Researcher: The target is a bacterial BrnT family toxin: MDIDFDPVKNAANIARRGLDFADAALMWREGPVVEIEDDRSDYGELRMIAVGRVRGRVCVAVYTDRGPVRRIISFRKANRREINAYQAWAAQQE

The starting binder is a nanobody, numbered sequentially along its chain: QVQLVESGGGLVQAGDSLRLSCAASGRNFSTRSMGWFRQALGKEREFVAVISAPRGRTYYTDSVKGRFTISRDNAKNTVYLQMNSLKPEDTAVYYCARTKIIYLNGNPIEVIPDYWGQGTQVTVSS

This is the structural model for those sequences.
């Protein structure tokens, strides 16, 4: 899976949050990943909200797929409620 | 505002086929998952089928796998349910819904409807 993103948005995210969009790909390596369709706005494209682990920390990524390339739109740490929901959904696996 | 209008229901005999249609209004049809649910008399509304957006992965409740096919036509803002080999236990009001799908490791674990049609009656006599 190839990762793409706006380099200006990524530089700002690193400066503000210490999180590099390129590291979002680790979420799908570490697993499990919970994903839901992002219906919060009319984006004109399918966007997904993904919750998963990046180096052991639960993070939230928003992405859209453009062919074989996954474009990361935002990337942040999960808050307490999101961690709790993630753990509950991940526990439903099997 | 989303409006969903089902059509195609009716009275048929066991073994017959029916095709349900759901016309959706709104600009976001192609970016939204769509589903069919059904409610038999005296029972809770149950999941039947869902088709994801935009390239249409499909998921079915076990009792209809191999007999029912969900499909969509994004140009017409329409979702379909082709129902083959109908059985008396398929008798229900069928509802179209706009949905979200929650995935765990790429597998659907929950289908959450947020808008419903008014329903169309399907009655299958033995």
């Amino acid at each position: 899976m190839d990762i793409d993103f706006d380099p200006v948005k990524n530089a700002a995210n690193i400066a503000r949050r210490g999180l590099d969009f390129a590291d979002a790909a680790l979420m799908w390596r570490e697993g499990p990943v919970v994903e839901i369709e992002d219906d919060r706005s009319d984006y004109g494209e399918l966007r997904m909200i993904a919750v998963g682990r990046v180096r052991g920390r639960v993070c939230v990524a928003v992405y859209t797929d453009r062919g074989p390339v996954r474009r990361i739109i935002s990337f942040r740490k999960a808050n307490r409620r999101e961690i709790n929901a993630y753990q509950a959904w991940a526990a439903q696996q099997e | 505002q989303v409006q969903l209008v089902e059509s195609g229901g009716g009275l048929v005999q066991a073994g017959d086929s029916l095709r349900l249609s759901c016309a959706a209004s709104g600009r976001n049809f192609s970016t939204r998952s769509m589903g069919w649910f059904r409610q038999a008399l005296g029972k809770e509304r149950e999941f039947v089928a869902v088709i994801s957006a935009p390239r249409g992965r499909t998921y079915y409740t076990d009792s209809v796998k191999g007999r029912f096919t969900i499909s969509r036509d994004n140009a017409k803002n329409t979702v379909y349910l082709q129902m083959n080999s109908l059985k008396p236990e398929d008798t229900a009001v069928y509802y179209c819904a706009r949905t979200k799908i929650i995935y765990l490791n790429g597998n659907p674990i929950e289908v959450i409807p947020d808008y419903w049609g008014q329903g169309t009656q399907v009655t299958v006599s033995s």

Where do they meet?

Modeller: Along the target's strand from Val34 to Glu37, its acidic loop from Asp38 to Leu46, and its helix around Trp89. CDR3 pairs with the strand and reaches the helix, while CDR1 and CDR2 meet the loop. I'll label target residues; all others are the binder's. Every structure and binding effect here is a model's prediction, untested by any assay.

Researcher: Is the I109V, E110K mutant a stronger or weaker binder than the starting design, our parent?

Modeller: Neither; it is predicted to be about on par. In CDR3, the smaller Val109 still rests on the target's Trp89, and Lys110 leans on that ring more than glutamate does. Arg27 gains a salt bridge to the target's Asp42, without net benefit. The parent stays.

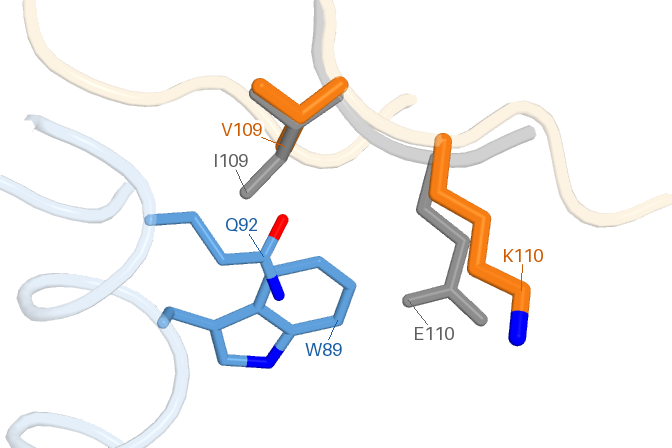
I109V and E110K beside the target's Trp89 and Gln92, with old side chains gray, new ones orange and target residues blue. Dashes in these pictures mark polar contacts in a single prediction; the text goes by what most predictions agree on, which may be fewer bonds.

Researcher: What is the expected outcome of S33N with S52Y?

Modeller: Probably diminished binding. Asn33 in CDR1 keeps serine's hydrogen bond to the target's Glu37, but Tyr52 in CDR2 finds no steady partner. Thr31 and Pro54 lose the target's Glu45 and Leu46, so the added bulk may displace them.

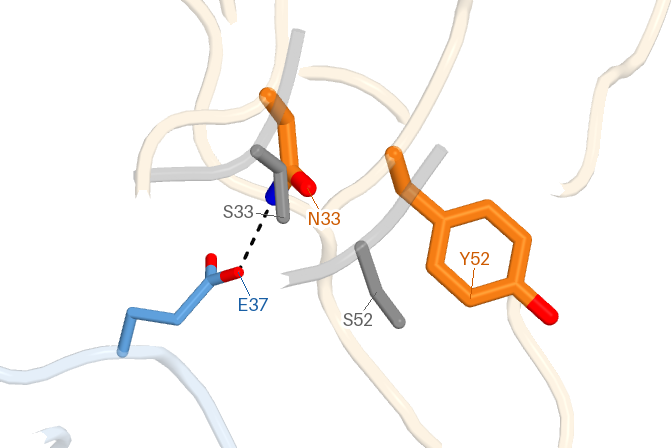
S33N and S52Y near the target's Glu37.

Researcher: Does combining S33G, I102P and I109V impair binding?

Modeller: Yes, severely in the prediction. With no reliable pose, the new contacts are unknown. Glycine lacks the hydroxyl that bonds to the target's Glu37, and proline could distort CDR3 where Ile102 lies against the target's Ile36 and Trp89.

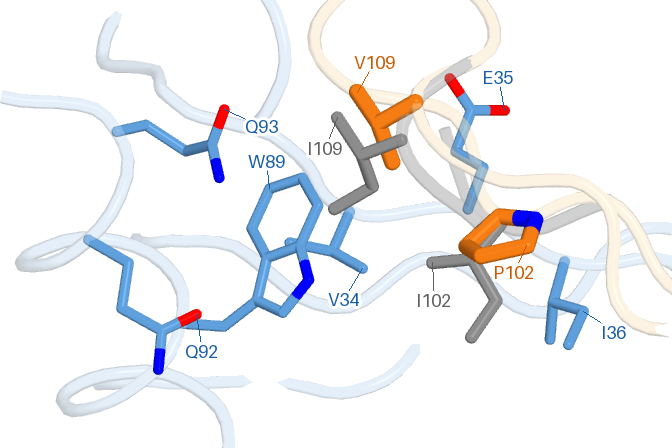
I102P and I109V with the target's Val34 to Ile36 and Trp89.

Researcher: Tell me if Y103L, G106R and I109Y compromise binding.

Modeller: Yes, predicted binding is badly compromised, again without a trustworthy pose. The parent's Tyr103 covers the target's Glu35 and Met48, which leucine may do poorly. The larger side chains at 106 and 109 could also crowd the site.

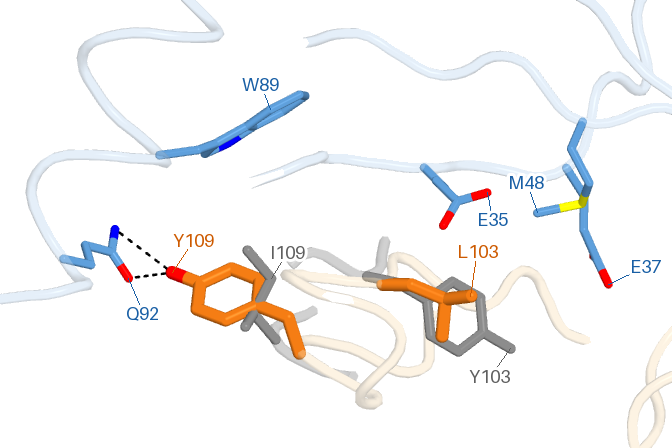
Y103L and I109Y with the target's Glu35, Met48 and Trp89.

Researcher: Does the T31I, I101L mutant bind less or more avidly than the parent?

Modeller: More avidly, by prediction. Thr31 contacts only the target's Glu45, whereas the more hydrophobic Ile31 spreads across its Gly44 to Leu46. Ile101 merely grazes the strand, but Leu101 pairs backbone to backbone with the target's Glu37, against which Lys100 and Tyr103 now settle. Moving the side-chain branch away from the backbone may ease that pairing. Either substitution could be responsible, and both enter the new parent.

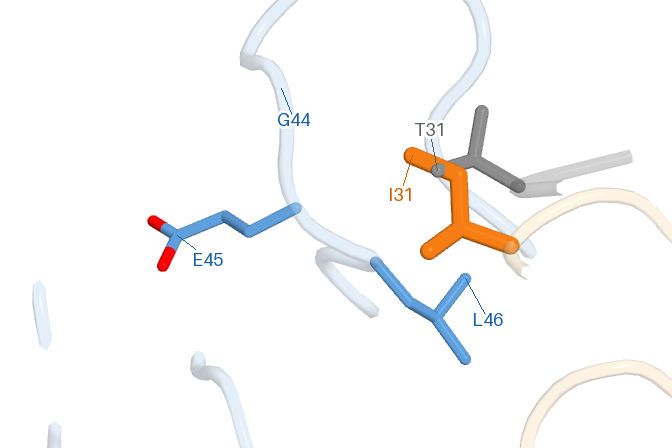
T31I beside the target's Gly44, Glu45 and Leu46.

Researcher: Is I102K with E110M stronger or weaker?

Modeller: Weaker, the model predicts. Lys102 keeps the target's Trp89 but trades its Ile36 for Val34, bringing charge to a hydrophobic patch. Met110 gains contact with that tryptophan, yet Leu101 and Tyr103 lose hydrogen bonding to the target's Glu37.

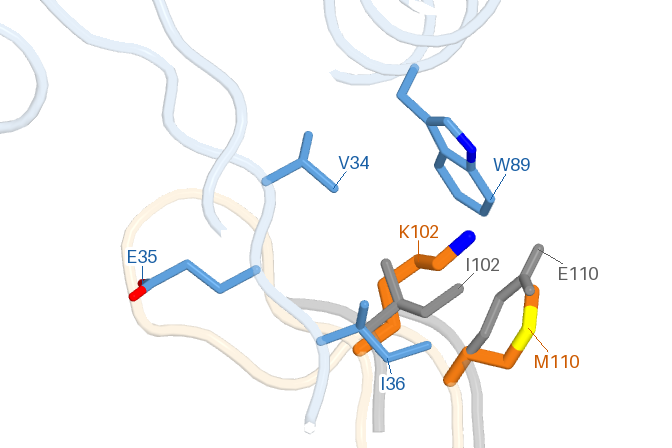
I102K and E110M with the target's Val34, Ile36 and Trp89.

Researcher: What should we expect from I102V with I109V?

Modeller: Probably diminished binding. Val102 retains isoleucine's partners, but Val109 no longer holds the target's Trp89, and Leu101 unpairs from the strand. I109V appears tolerable alongside E110K, so trimming both isoleucines may leave too little bulk here.

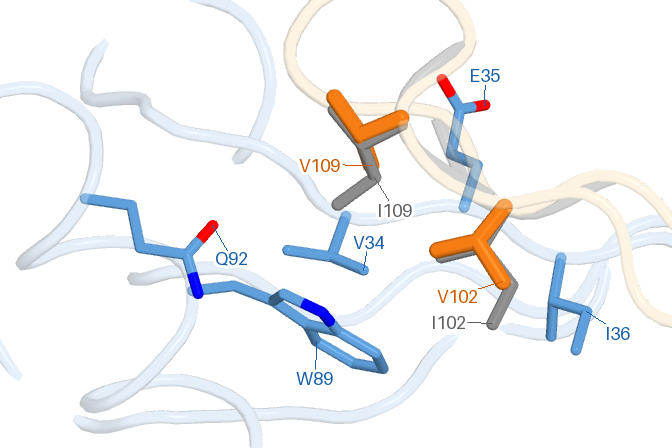
I102V and I109V with the target's Ile36 and Trp89.

Researcher: Does Y103Q with E110N impair binding?

Modeller: Yes, predicted binding falls sharply. Gln103 keeps the backbone bond to the target's Glu35 but loses tyrosine's side-chain contacts with the target's Glu35, Glu37 and Met48. Leu101 unpairs, and Asn110 has no lasting contact. Backbone bonding at 103 seems insufficient by itself.

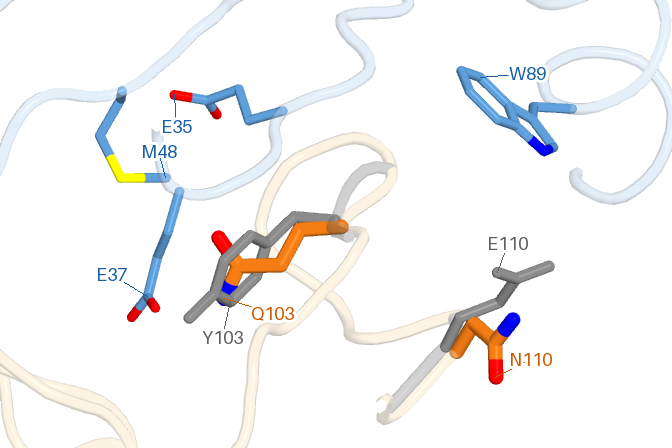
Y103Q and E110N with the target's Glu35, Glu37, Met48 and Trp89.

Researcher: Tell me if R32Y with I102L compromises binding.

Modeller: Yes, according to the prediction. Tyr32, like arginine, only skims the acidic loop, but lacks its complementary charge. Leu102 adds the target's Val34 to isoleucine's partners, yet Leu101 loses its pairing. Shape at 102 may matter as much as hydrophobicity.

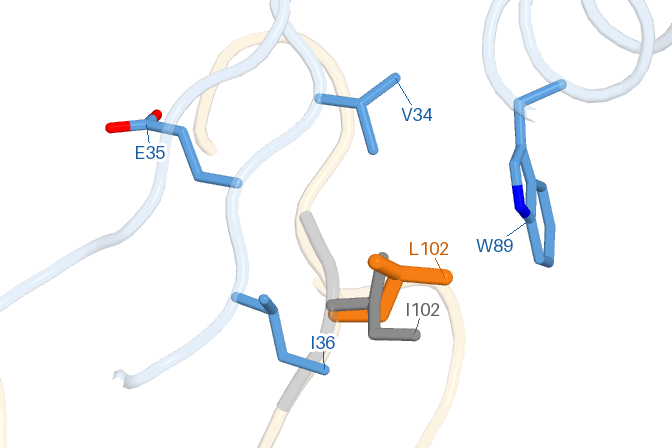
I102L with the target's Val34, Ile36 and Trp89.

Researcher: Does the I102V, N105D mutant bind less or more avidly?

Modeller: Less avidly, in the model. Val102 keeps its partners, and Asp105, like asparagine, sits on the target's Pro32 and bonds to its Val33 backbone. These contacts don't explain the decline, though Lys100 and Leu101 loosen from the target's Glu37. Extra negative charge may suit this acidic site poorly.

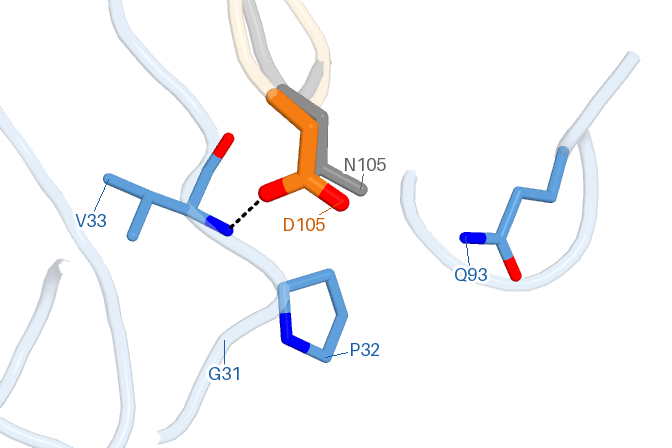
N105D beside the target's Pro32 and Val33.

Researcher: Is N28D with Y103E stronger or weaker?

Modeller: It is predicted to be weaker. Asp28 loses asparagine's hydrogen bond to the target's Asp42. Glu103 keeps its backbone bond but gives up the ring's packing and brings negative charge beside the target's Glu35. Repulsion is plausible at both positions.

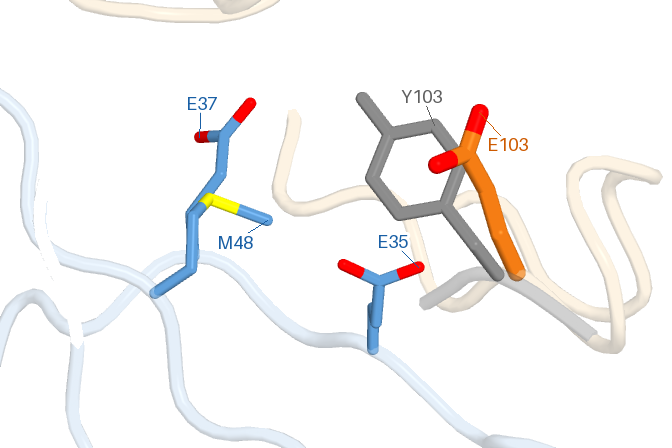
Y103E with the target's Glu35, Glu37 and Met48.

Researcher: What is the expected outcome of P54L, V111I and D114Q?

Modeller: Probably improved binding. Asp114 sits near the like-charged Asp39 of the target, whereas neutral Gln114 hydrogen-bonds to it. Leu54 keeps proline's contact with the target's Leu46 but not its Met48, and position 111 stays off the interface. Relieving repulsion is a plausible cause, though not isolated. This mutant becomes the parent.

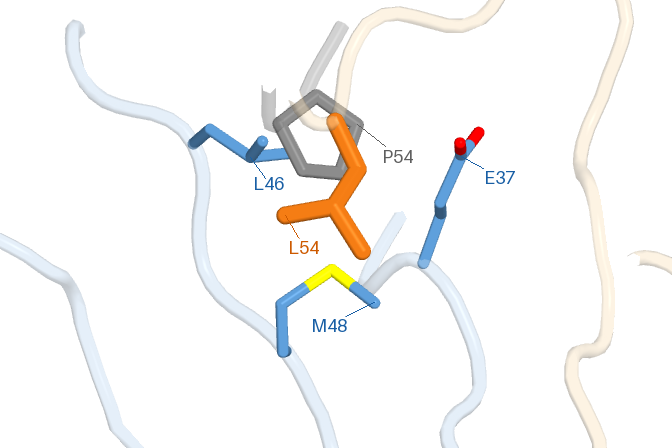
P54L with the target's Leu46 and Met48.

Researcher: Does L101Y with Y103F impair binding?

Modeller: Yes, heavily, the model says. Tyr101 only brushes the strand, losing leucine's backbone pairing, perhaps because its ring is too bulky. Phe103 still covers the target's Glu35 and Met48 but has no hydroxyl for its Glu37. Both positions thus let go of that glutamate.

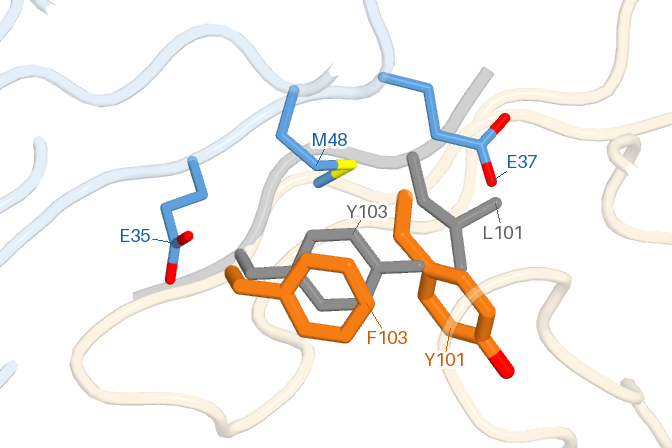
L101Y and Y103F with the target's Glu35, Glu37 and Met48.

Researcher: Tell me if I31E with R32L compromises binding.

Modeller: Yes, predicted binding suffers. Glu31 bonds to the backbone of the target's Glu45, but loses its Leu46 and approaches its negative Asp42. Leu32 gives up arginine's light contacts, and Gln114 loses its hydrogen bond. A more negative CDR1 probably fits the acidic loop less well.

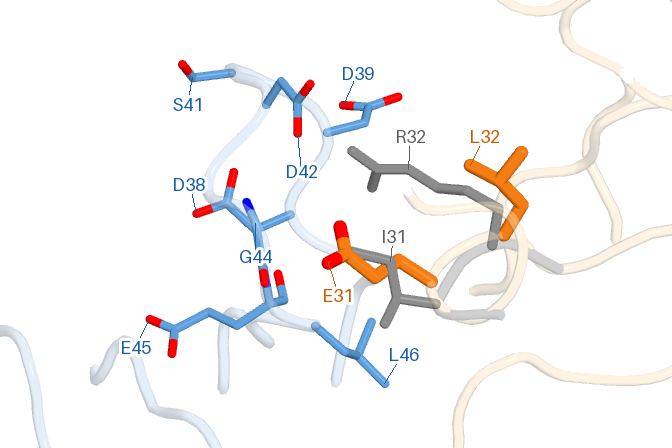
I31E and R32L along the target's Asp38 to Leu46 loop.

Researcher: Does the S33T, G106R mutant bind less or more avidly?

Modeller: Less avidly, by prediction. Thr33 preserves the hydrogen bond to the target's Glu37, and Arg106, like glycine, hardly reaches its Glu35. Leu101 unpairs, however. Threonine's extra methyl might crowd that spot, but the cause is unclear.

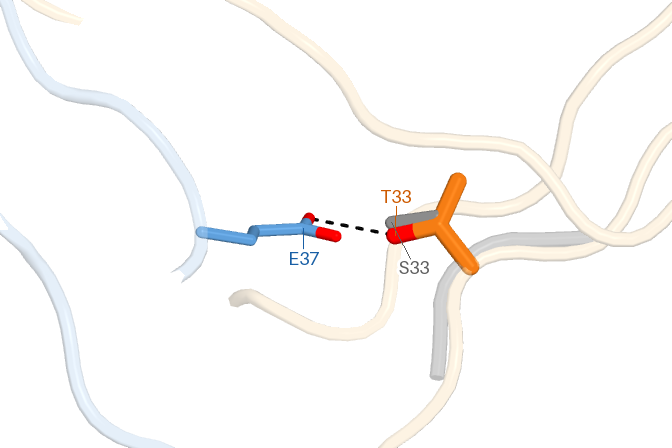
S33T beside the target's Glu37.

Researcher: Is R27Y with P108L stronger or weaker?

Modeller: Stronger, the model predicts. Neither original residue holds the target; Tyr27 only grazes its Asp42, and Leu108 makes no steady contact. The gain may be indirect. Asn28 swaps its side-chain bond to the target's Asp42 for one from its own backbone, and also bonds to the backbone of the target's Tyr43. Ile31 shifts from the target's Gly44 onto that tyrosine. Tyr103 loses its bond to the target's Glu37, so that bond seems dispensable. Both substitutions carry forward.

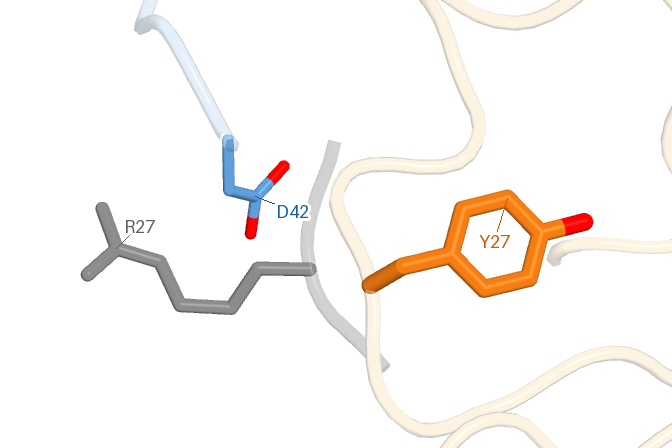
R27Y near the target's Asp42, with the old binder laid onto the new pose.

Researcher: What is the expected outcome of I31V, N105Y and E110Y?

Modeller: Probably greatly diminished binding. The shorter Val31 loses the target's Tyr43, and Asn28 loses its loop bonds. Tyr105 keeps backbone pairing with the target's Val33 but not asparagine's side-chain bond. Tyr110 forfeits the hydrogen bond glutamate now makes to the target's Trp89. The losses span the interface, and no single substitution can be blamed.

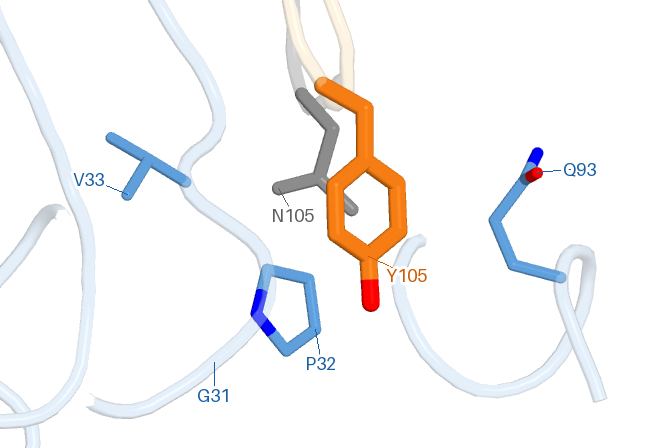
N105Y beside the target's Pro32 and Val33.

Researcher: Which design is best overall?

Modeller: The one carrying R27Y, T31I, P54L, I101L, P108L, V111I and D114Q. It is predicted to bind far better than the starting design, with a confidently modelled interface.

Its sequence is: QVQLVESGGGLVQAGDSLRLSCAASGYNFSIRSMGWFRQALGKEREFVAVISALRGRTYYTDSVKGRFTISRDNAKNTVYLQMNSLKPEDTAVYYCARTKLIYLNGNLIEIIPQYWGQGTQVTVSS

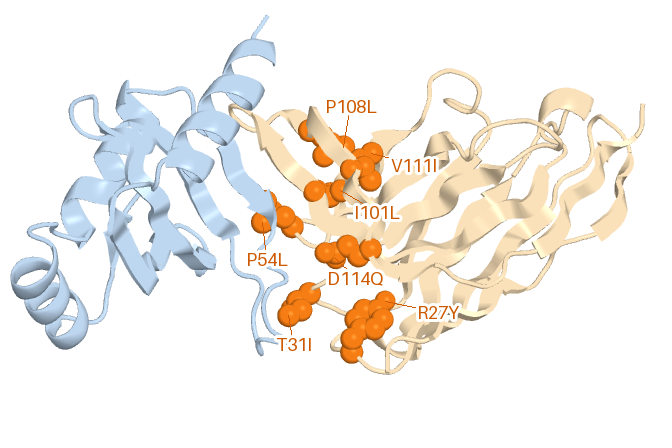
The final complex, with the target pale blue, the binder pale orange and side chains that differ from the start as orange spheres.

Researcher: What does this target want from a binder?

Modeller: The predictions favor a CDR3 whose backbone pairs with the target's Glu37, Glu35 and Val33, through Leu101, Tyr103 and Asn105. Tyrosine's broad ring suits 103, and Ile102 and Ile109 supply hydrophobic bulk against the target's Trp89, with Leu104 further along the helix. Small, polar Ser33 serves the target's Glu37.

At the acidic loop, they favor hydrophobic Ile31 and Leu54 on the target's Leu46, positive Lys100 and Arg32, and neutral hydrogen bonders at 28 and 114.

They disfavor acids facing the target's acids, a bulky ring at 101, and replacements for Ser33, Ile102 or Tyr103, although every substitution comes with others, so these preferences are inferred. Many weaker mutants loosen Leu101 from the strand, which makes that pairing worth protecting.